The target is a putative gamma-glutamylcyclotransferase from Moorella.

Target sequence: MLKQEKIPIFVYGTLMSIHSNRMRSLGGDGPYLGVLHGYAIYQVAYDFPGIVPEPGGKVMGEVFYIPQQAFASLDRYEGVPDLYRREEAEVEMARGGTVRAQVYVWNGGPEGRKIPFSEQPWRPKV

Starting nanobody, numbered sequentially along the chain: EVQLVESGGGVVQPGGSLRLSCAASGFTLGTDLLYWYRQAAGIERELIASIFTEYRTSYVKSVKGRFTISRDNSENTMYLQMNSLRAEDTGLYYCAKMPVVRIPGTTRFRLGNTYWGQGTLVTVSS

All structures and binding outcomes here are computational estimates, and none has been measured.

In round 1, adding F52I, T53W, M98F and F109L to the binder should make binding weaker. In the starting design, F52 rests on target D47 and F48, M98 on target Y46, and F109 on target L83 and W106 to G108. Tryptophan may be too bulky where T53 skirts target R76 and Y77, but the variant has no reliable pose to show this.

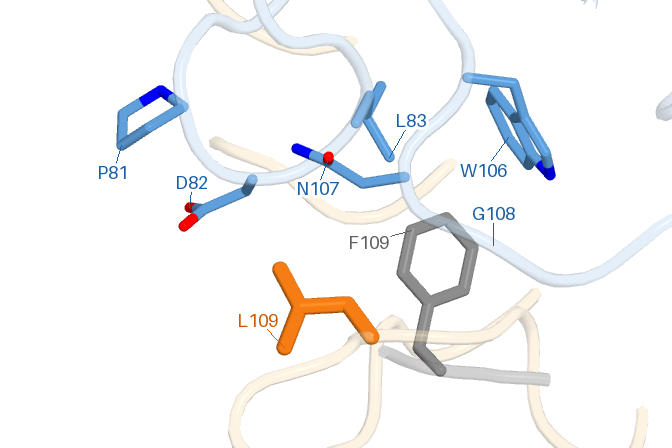
F109L near target L83, W106 and N107, with the old side chain gray, the new one orange and target residues blue. The close-ups each come from a single predicted structure, whose polar contacts are dashed; the text follows the consensus of the predictions, so the two can differ.

In round 2, F52M, R56F, T107S and F109Y are predicted to weaken binding. Binder R56 lies against target F48 and Y77 and forms a salt bridge with E78, which phenylalanine cannot supply. That loss is a plausible cause, although four positions change and the new geometry is uncertain.

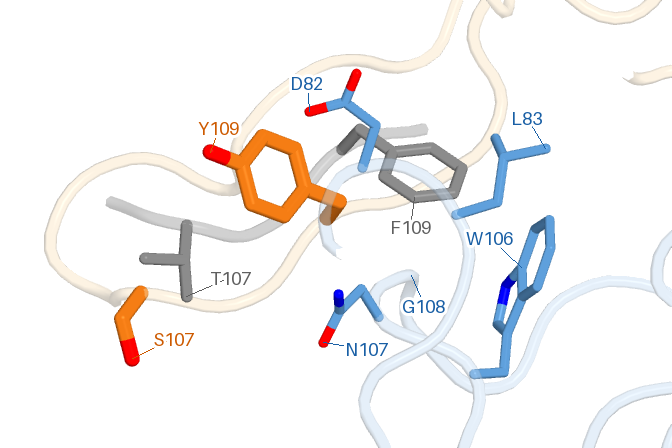
F109Y and T107S beside target L83, W106 and N107.

With S50R and F52V in round 3, the predicted hold of the binder on the target loosens. The small binder S50 hydrogen-bonds to target D47, next to the packing made by F52. The variant cannot be placed reliably; arginine may crowd this spot despite its complementary charge, and valine offers target F48 less surface.

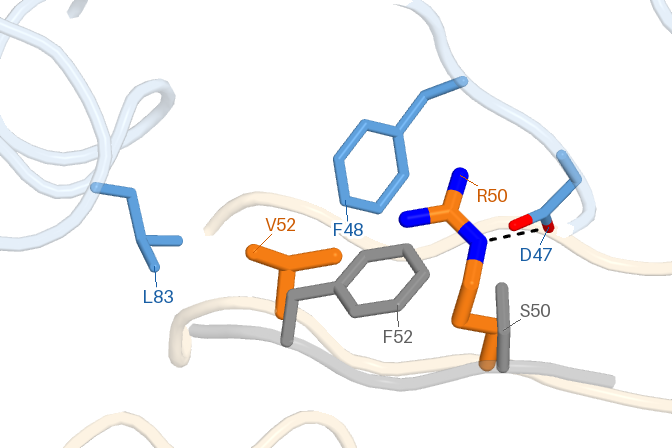
F52V and S50R beside target D47, F48 and L83.

In round 4, F52I, R108S, F109I and R110Y are expected to strengthen the complex greatly. Binder I52 keeps the packing on target F48 but no longer presses on D47. In CDR3, I109 covers target L83, W106 and N107 as F109 does, while its backbone hydrogen bond moves from target G109 to N107. Binder positions 108 and 110 remain peripheral, and R56 gains a hydrogen bond to target T14.

The compact, branched isoleucines may seat the binder better on these hydrophobic patches, although no substitution is isolated and F52I also appears in the weaker variant of round 1. This becomes the working design.

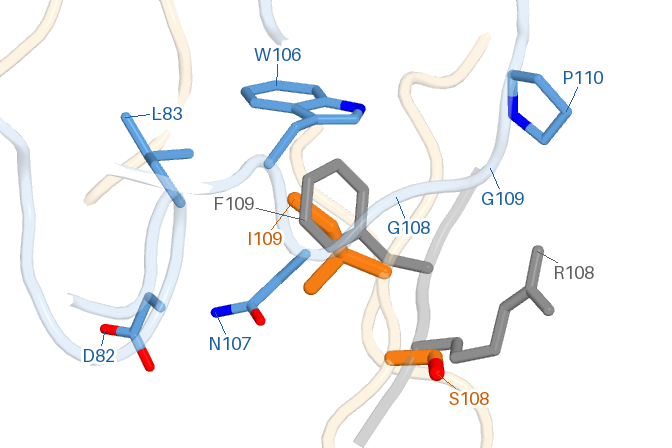
F109I and R108S beside target L83 and W106 to P110.

When T53N, S58N, S108R and Y110R are applied in round 5, binding should stay about the same. Binder T53 hydrogen-bonds to the backbone of target R76 and Y77, whereas N53 reaches only R76, and N58 drops the bond that S58 makes to target D47. In possible compensation, binder T107 and R108 engage target N107, though R108 approaches the like charge of target R85. The substitutions are not kept.

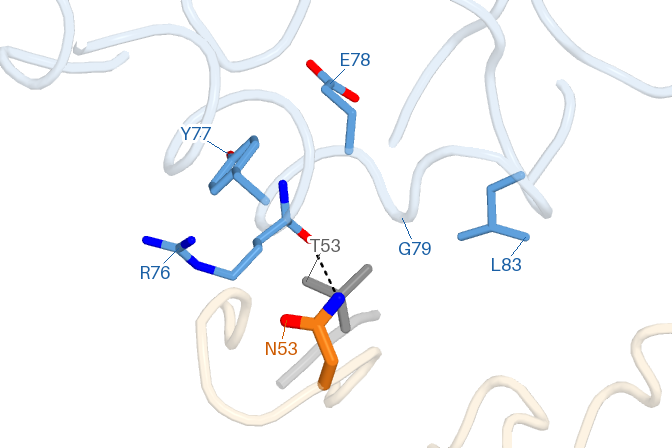
T53N beside target R76 to G79.

Adding L33V, Y35R, T53D and Y55W in round 6 should make binding much weaker. In the working design, L33 touches target F48 and Y55 lies along target R76. No dependable pose emerges, but valine shortens the reach toward F48, and aspartate cannot donate hydrogen bonds to the target backbone as the T53 hydroxyl can.

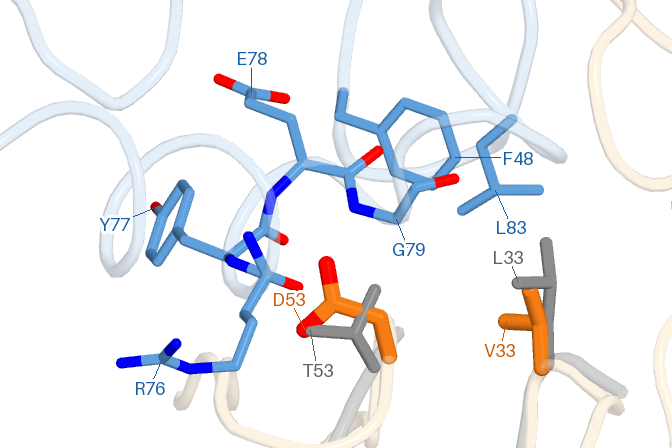
T53D and L33V, overlaid on the working design's pose, near target F48, R76 and Y77.

In round 7, L33P, S50G, S58A and I109L are predicted to weaken binding sharply. Binder S50 and S58 both hydrogen-bond to target D47, and removing their hydroxyls may leave that carboxylate short of partners. Proline could also distort the binder backbone near target F48, though the bound arrangement is unresolved.

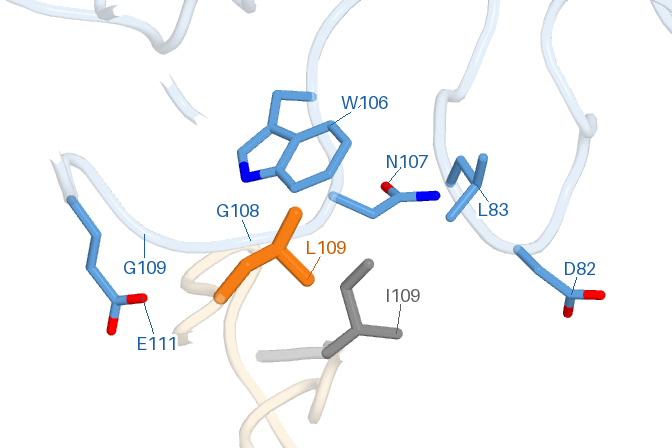
I109L, overlaid on the working design's pose, near target L83, W106 and N107.

With R56Y and S108D in round 8, the modelled hold on the target loosens greatly. Binder R56 links target T14, F48, Y77 and E78, while S108 only brushes target N107. Tyrosine cannot replace the salt bridge to E78, making R56Y the likelier cause, but the substitutions are not tested apart and yield no trustworthy pose.

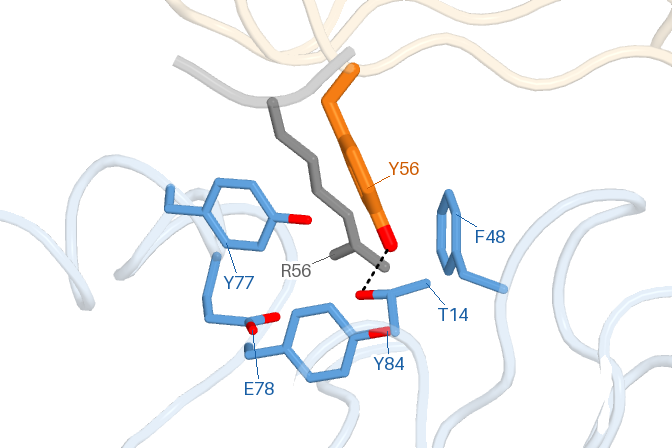
R56Y among target T14, F48, Y77 and E78.

In round 9, L33D, Y35R, I52V and L111Y are expected to weaken the complex substantially. Binder L33 and I52 share target F48, and L111 rests on target A45 and W106. The new contacts are uncertain, but placing a charge beside F48 while trimming I52 probably disrupts that hydrophobic cluster.

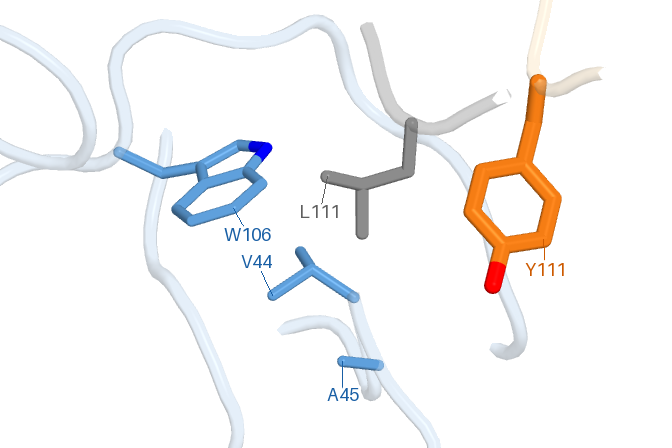
L111Y, overlaid on the working design's pose, near target V44, A45 and W106.

When I52F, I109F, N113E and T114N are applied in round 10, binding should weaken markedly. Binder F52 touches more of the target than I52, adding E78, L83 and Y84, and F109 returns its backbone bond to target G109. However, the binder loses the R56 bond to target T14 and the contacts of L47 and S58 with target D47. Since binder positions 113 and 114 make no lasting contact, the larger rings may be displacing useful polar interactions.

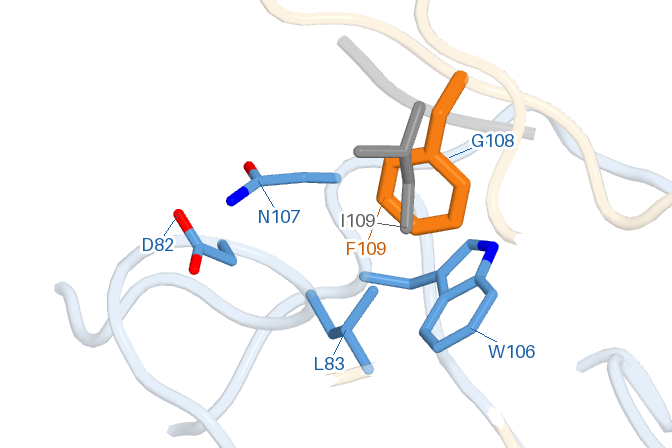
I109F beside target L83, W106, N107 and G108.

Adding T31R and M98I in round 11 should make binding tighter. Binder T31, in CDR1, has no stable partner, whereas the long, positive R31 reaches target D82 and forms a salt bridge. Binder Y35 also gains a hydrogen bond to target D47. Position 98 makes no steady contact either way, so the salt bridge is the more direct explanation, though untested alone. Both substitutions enter the working design.

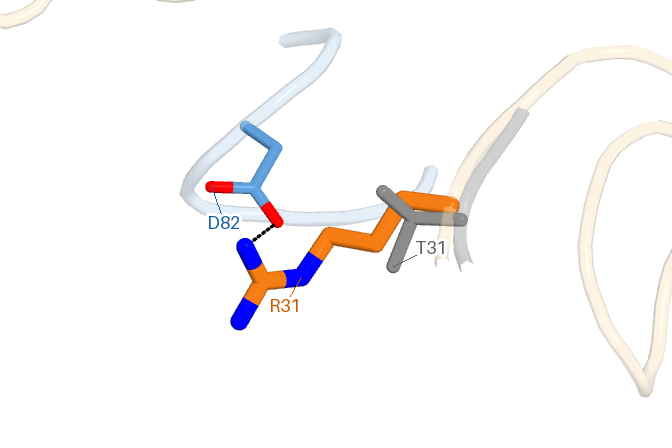
T31R beside target D82.

In round 12, L33F, I52T, Y55F and Y110R are predicted to weaken binding severely. Binder F33 adds contact with target A45, and T52 still meets target F48, though with a more polar side chain. Hydrogen bonds from binder position 55 to target R22 and from Y35 to target D47 disappear, with Y35 now lying on target Y46. The added packing apparently fails to offset these changes.

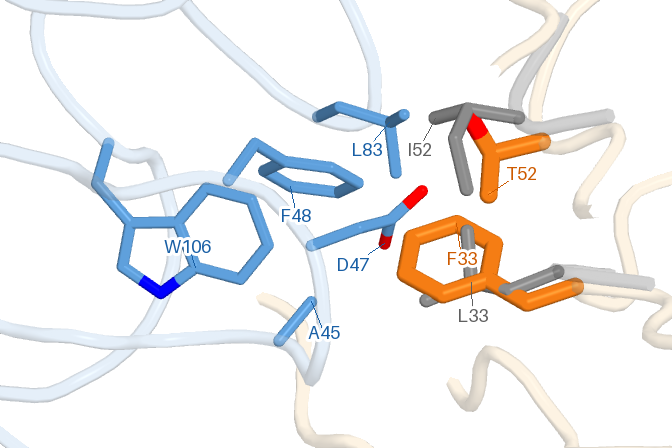
L33F and I52T near target A45, F48 and L83.

With S58N, I98R, S108R and Y110R in round 13, the predicted hold on the target tightens. Unlike serine, binder R108 packs against target N107 and hydrogen-bonds to the backbone of N107 and G108, despite the nearby target R85. Binder T107 adds a backbone bond to N107, N58 retains the bond to target D47, and R98 grazes target V44 and A45. In exchange, binder Y35 loses its bond to D47, and R56 and I109 lose their packing on target F48 and L83, respectively.

Three of these substitutions also occur in the neutral round 5, so the gain may depend on keeping T53 or on having R31 or R98. All four join the working design.

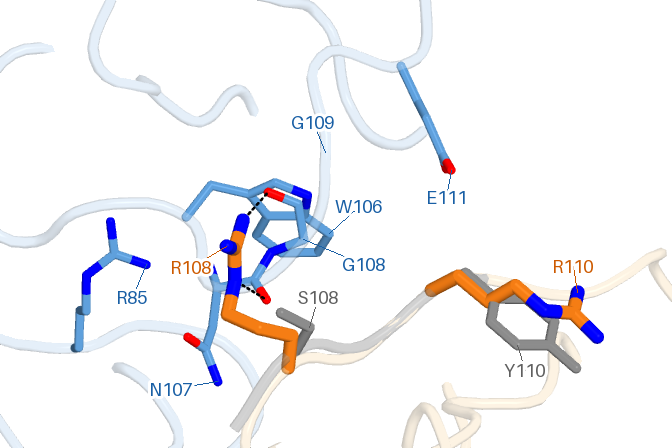
S108R and Y110R near target R85, N107, G108 and E111.

In round 14, I52V, Y55D, T107E and R108Y are expected to weaken the complex greatly. They remove the binder ring that lies on target R76 and the arginine that engages target N107 and G108, and they shrink the side chain on target F48. Without a credible pose, these possible causes cannot be separated.

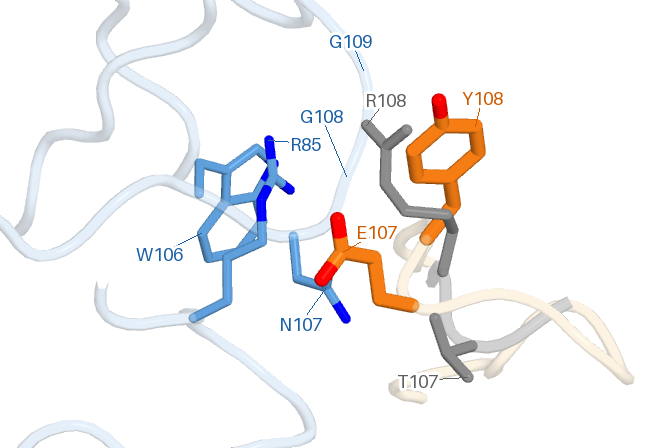
R108Y and T107E, overlaid on the working design's pose, near target R85, N107 and G108.

When R31E, L33E, Y55W and N58Y are applied in round 15, binding should weaken sharply. Binder E31 probably repels target D82 where R31 pairs with it, and E33 brings a charge toward target F48. Tyrosine may also be too large where N58 meets target D47, but the modelled complex is too uncertain to tell.

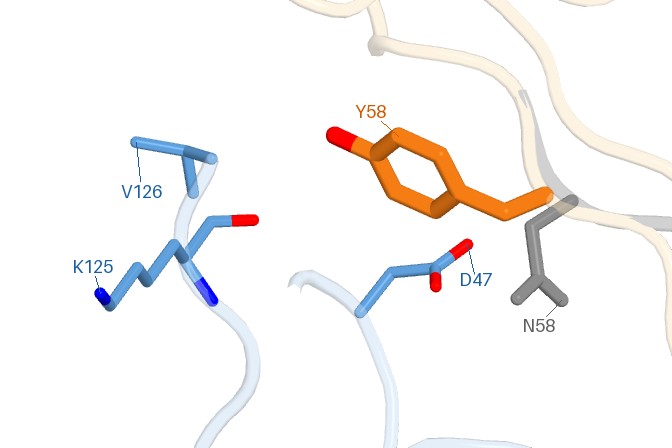
N58Y, overlaid on the working design's pose, near target D47, K125 and V126.

Adding Y55F, V100L, I109L and T114E in round 16 should make binding much weaker. Binder F55 and L100 preserve the contacts with target R76 and L83, but L109 keeps only target D82, losing W106, N107 and G108. Binder T107 and R108 also lose contacts with target N107, and R102 loses its salt bridge to D82. Leucine branches farther from the backbone than isoleucine, which may unsettle CDR3, although the other substitutions could contribute.

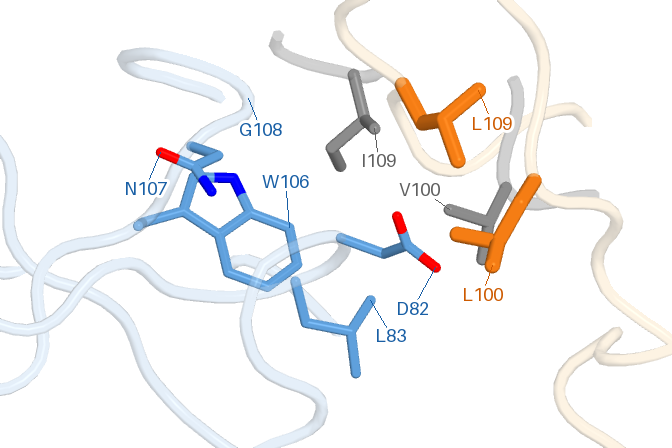
I109L and V100L near target D82, L83, W106 and N107.

The best design overall comes from round 13. It differs from the start by T31R, F52I, S58N, M98R and F109I, has a confidently modelled interface, and is predicted to bind far better.

Final sequence: EVQLVESGGGVVQPGGSLRLSCAASGFTLGRDLLYWYRQAAGIERELIASIITEYRTNYVKSVKGRFTISRDNSENTMYLQMNSLRAEDTGLYYCAKRPVVRIPGTTRIRLGNTYWGQGTLVTVSS

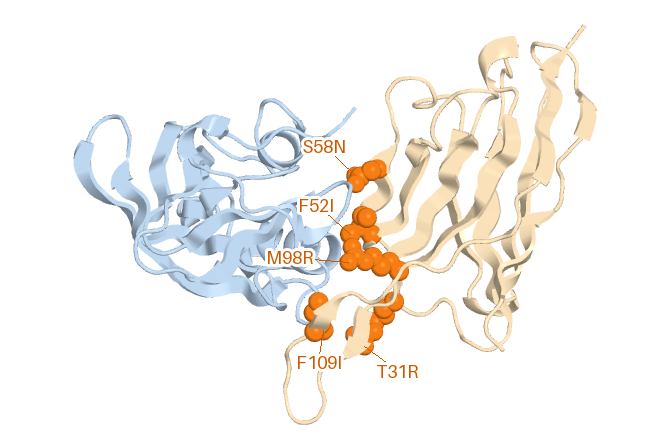
The final complex, with the target pale blue, the binder pale orange and side chains that differ from the start as orange spheres.

For this target, the predictions favor medium-sized aliphatic side chains on the hydrophobic patches: binder L33 and I52 on target F48, V100 on target L83, and I109 and L111 on target W106. Around these, they favor arginines facing the target's acids, with binder R31 and R102 at D82 and R56 at E78. Small hydrogen-bond donors suit binder positions 50 and 58, opposite target D47, and position 53, opposite the backbone of target R76 and Y77. Binder Y55 covers R76, while binder residues 107 to 109 hold the target loop at N107 and G108.

The predictions disfavor variants that replace binder L33, S50, Y55 or R56, shrink position 52 to valine or threonine, put leucine at 109, restore phenylalanine at both 52 and 109, or add acidic residues around this already acidic site. Because the substitutions come in groups, these preferences rest on recurring patterns rather than isolated effects.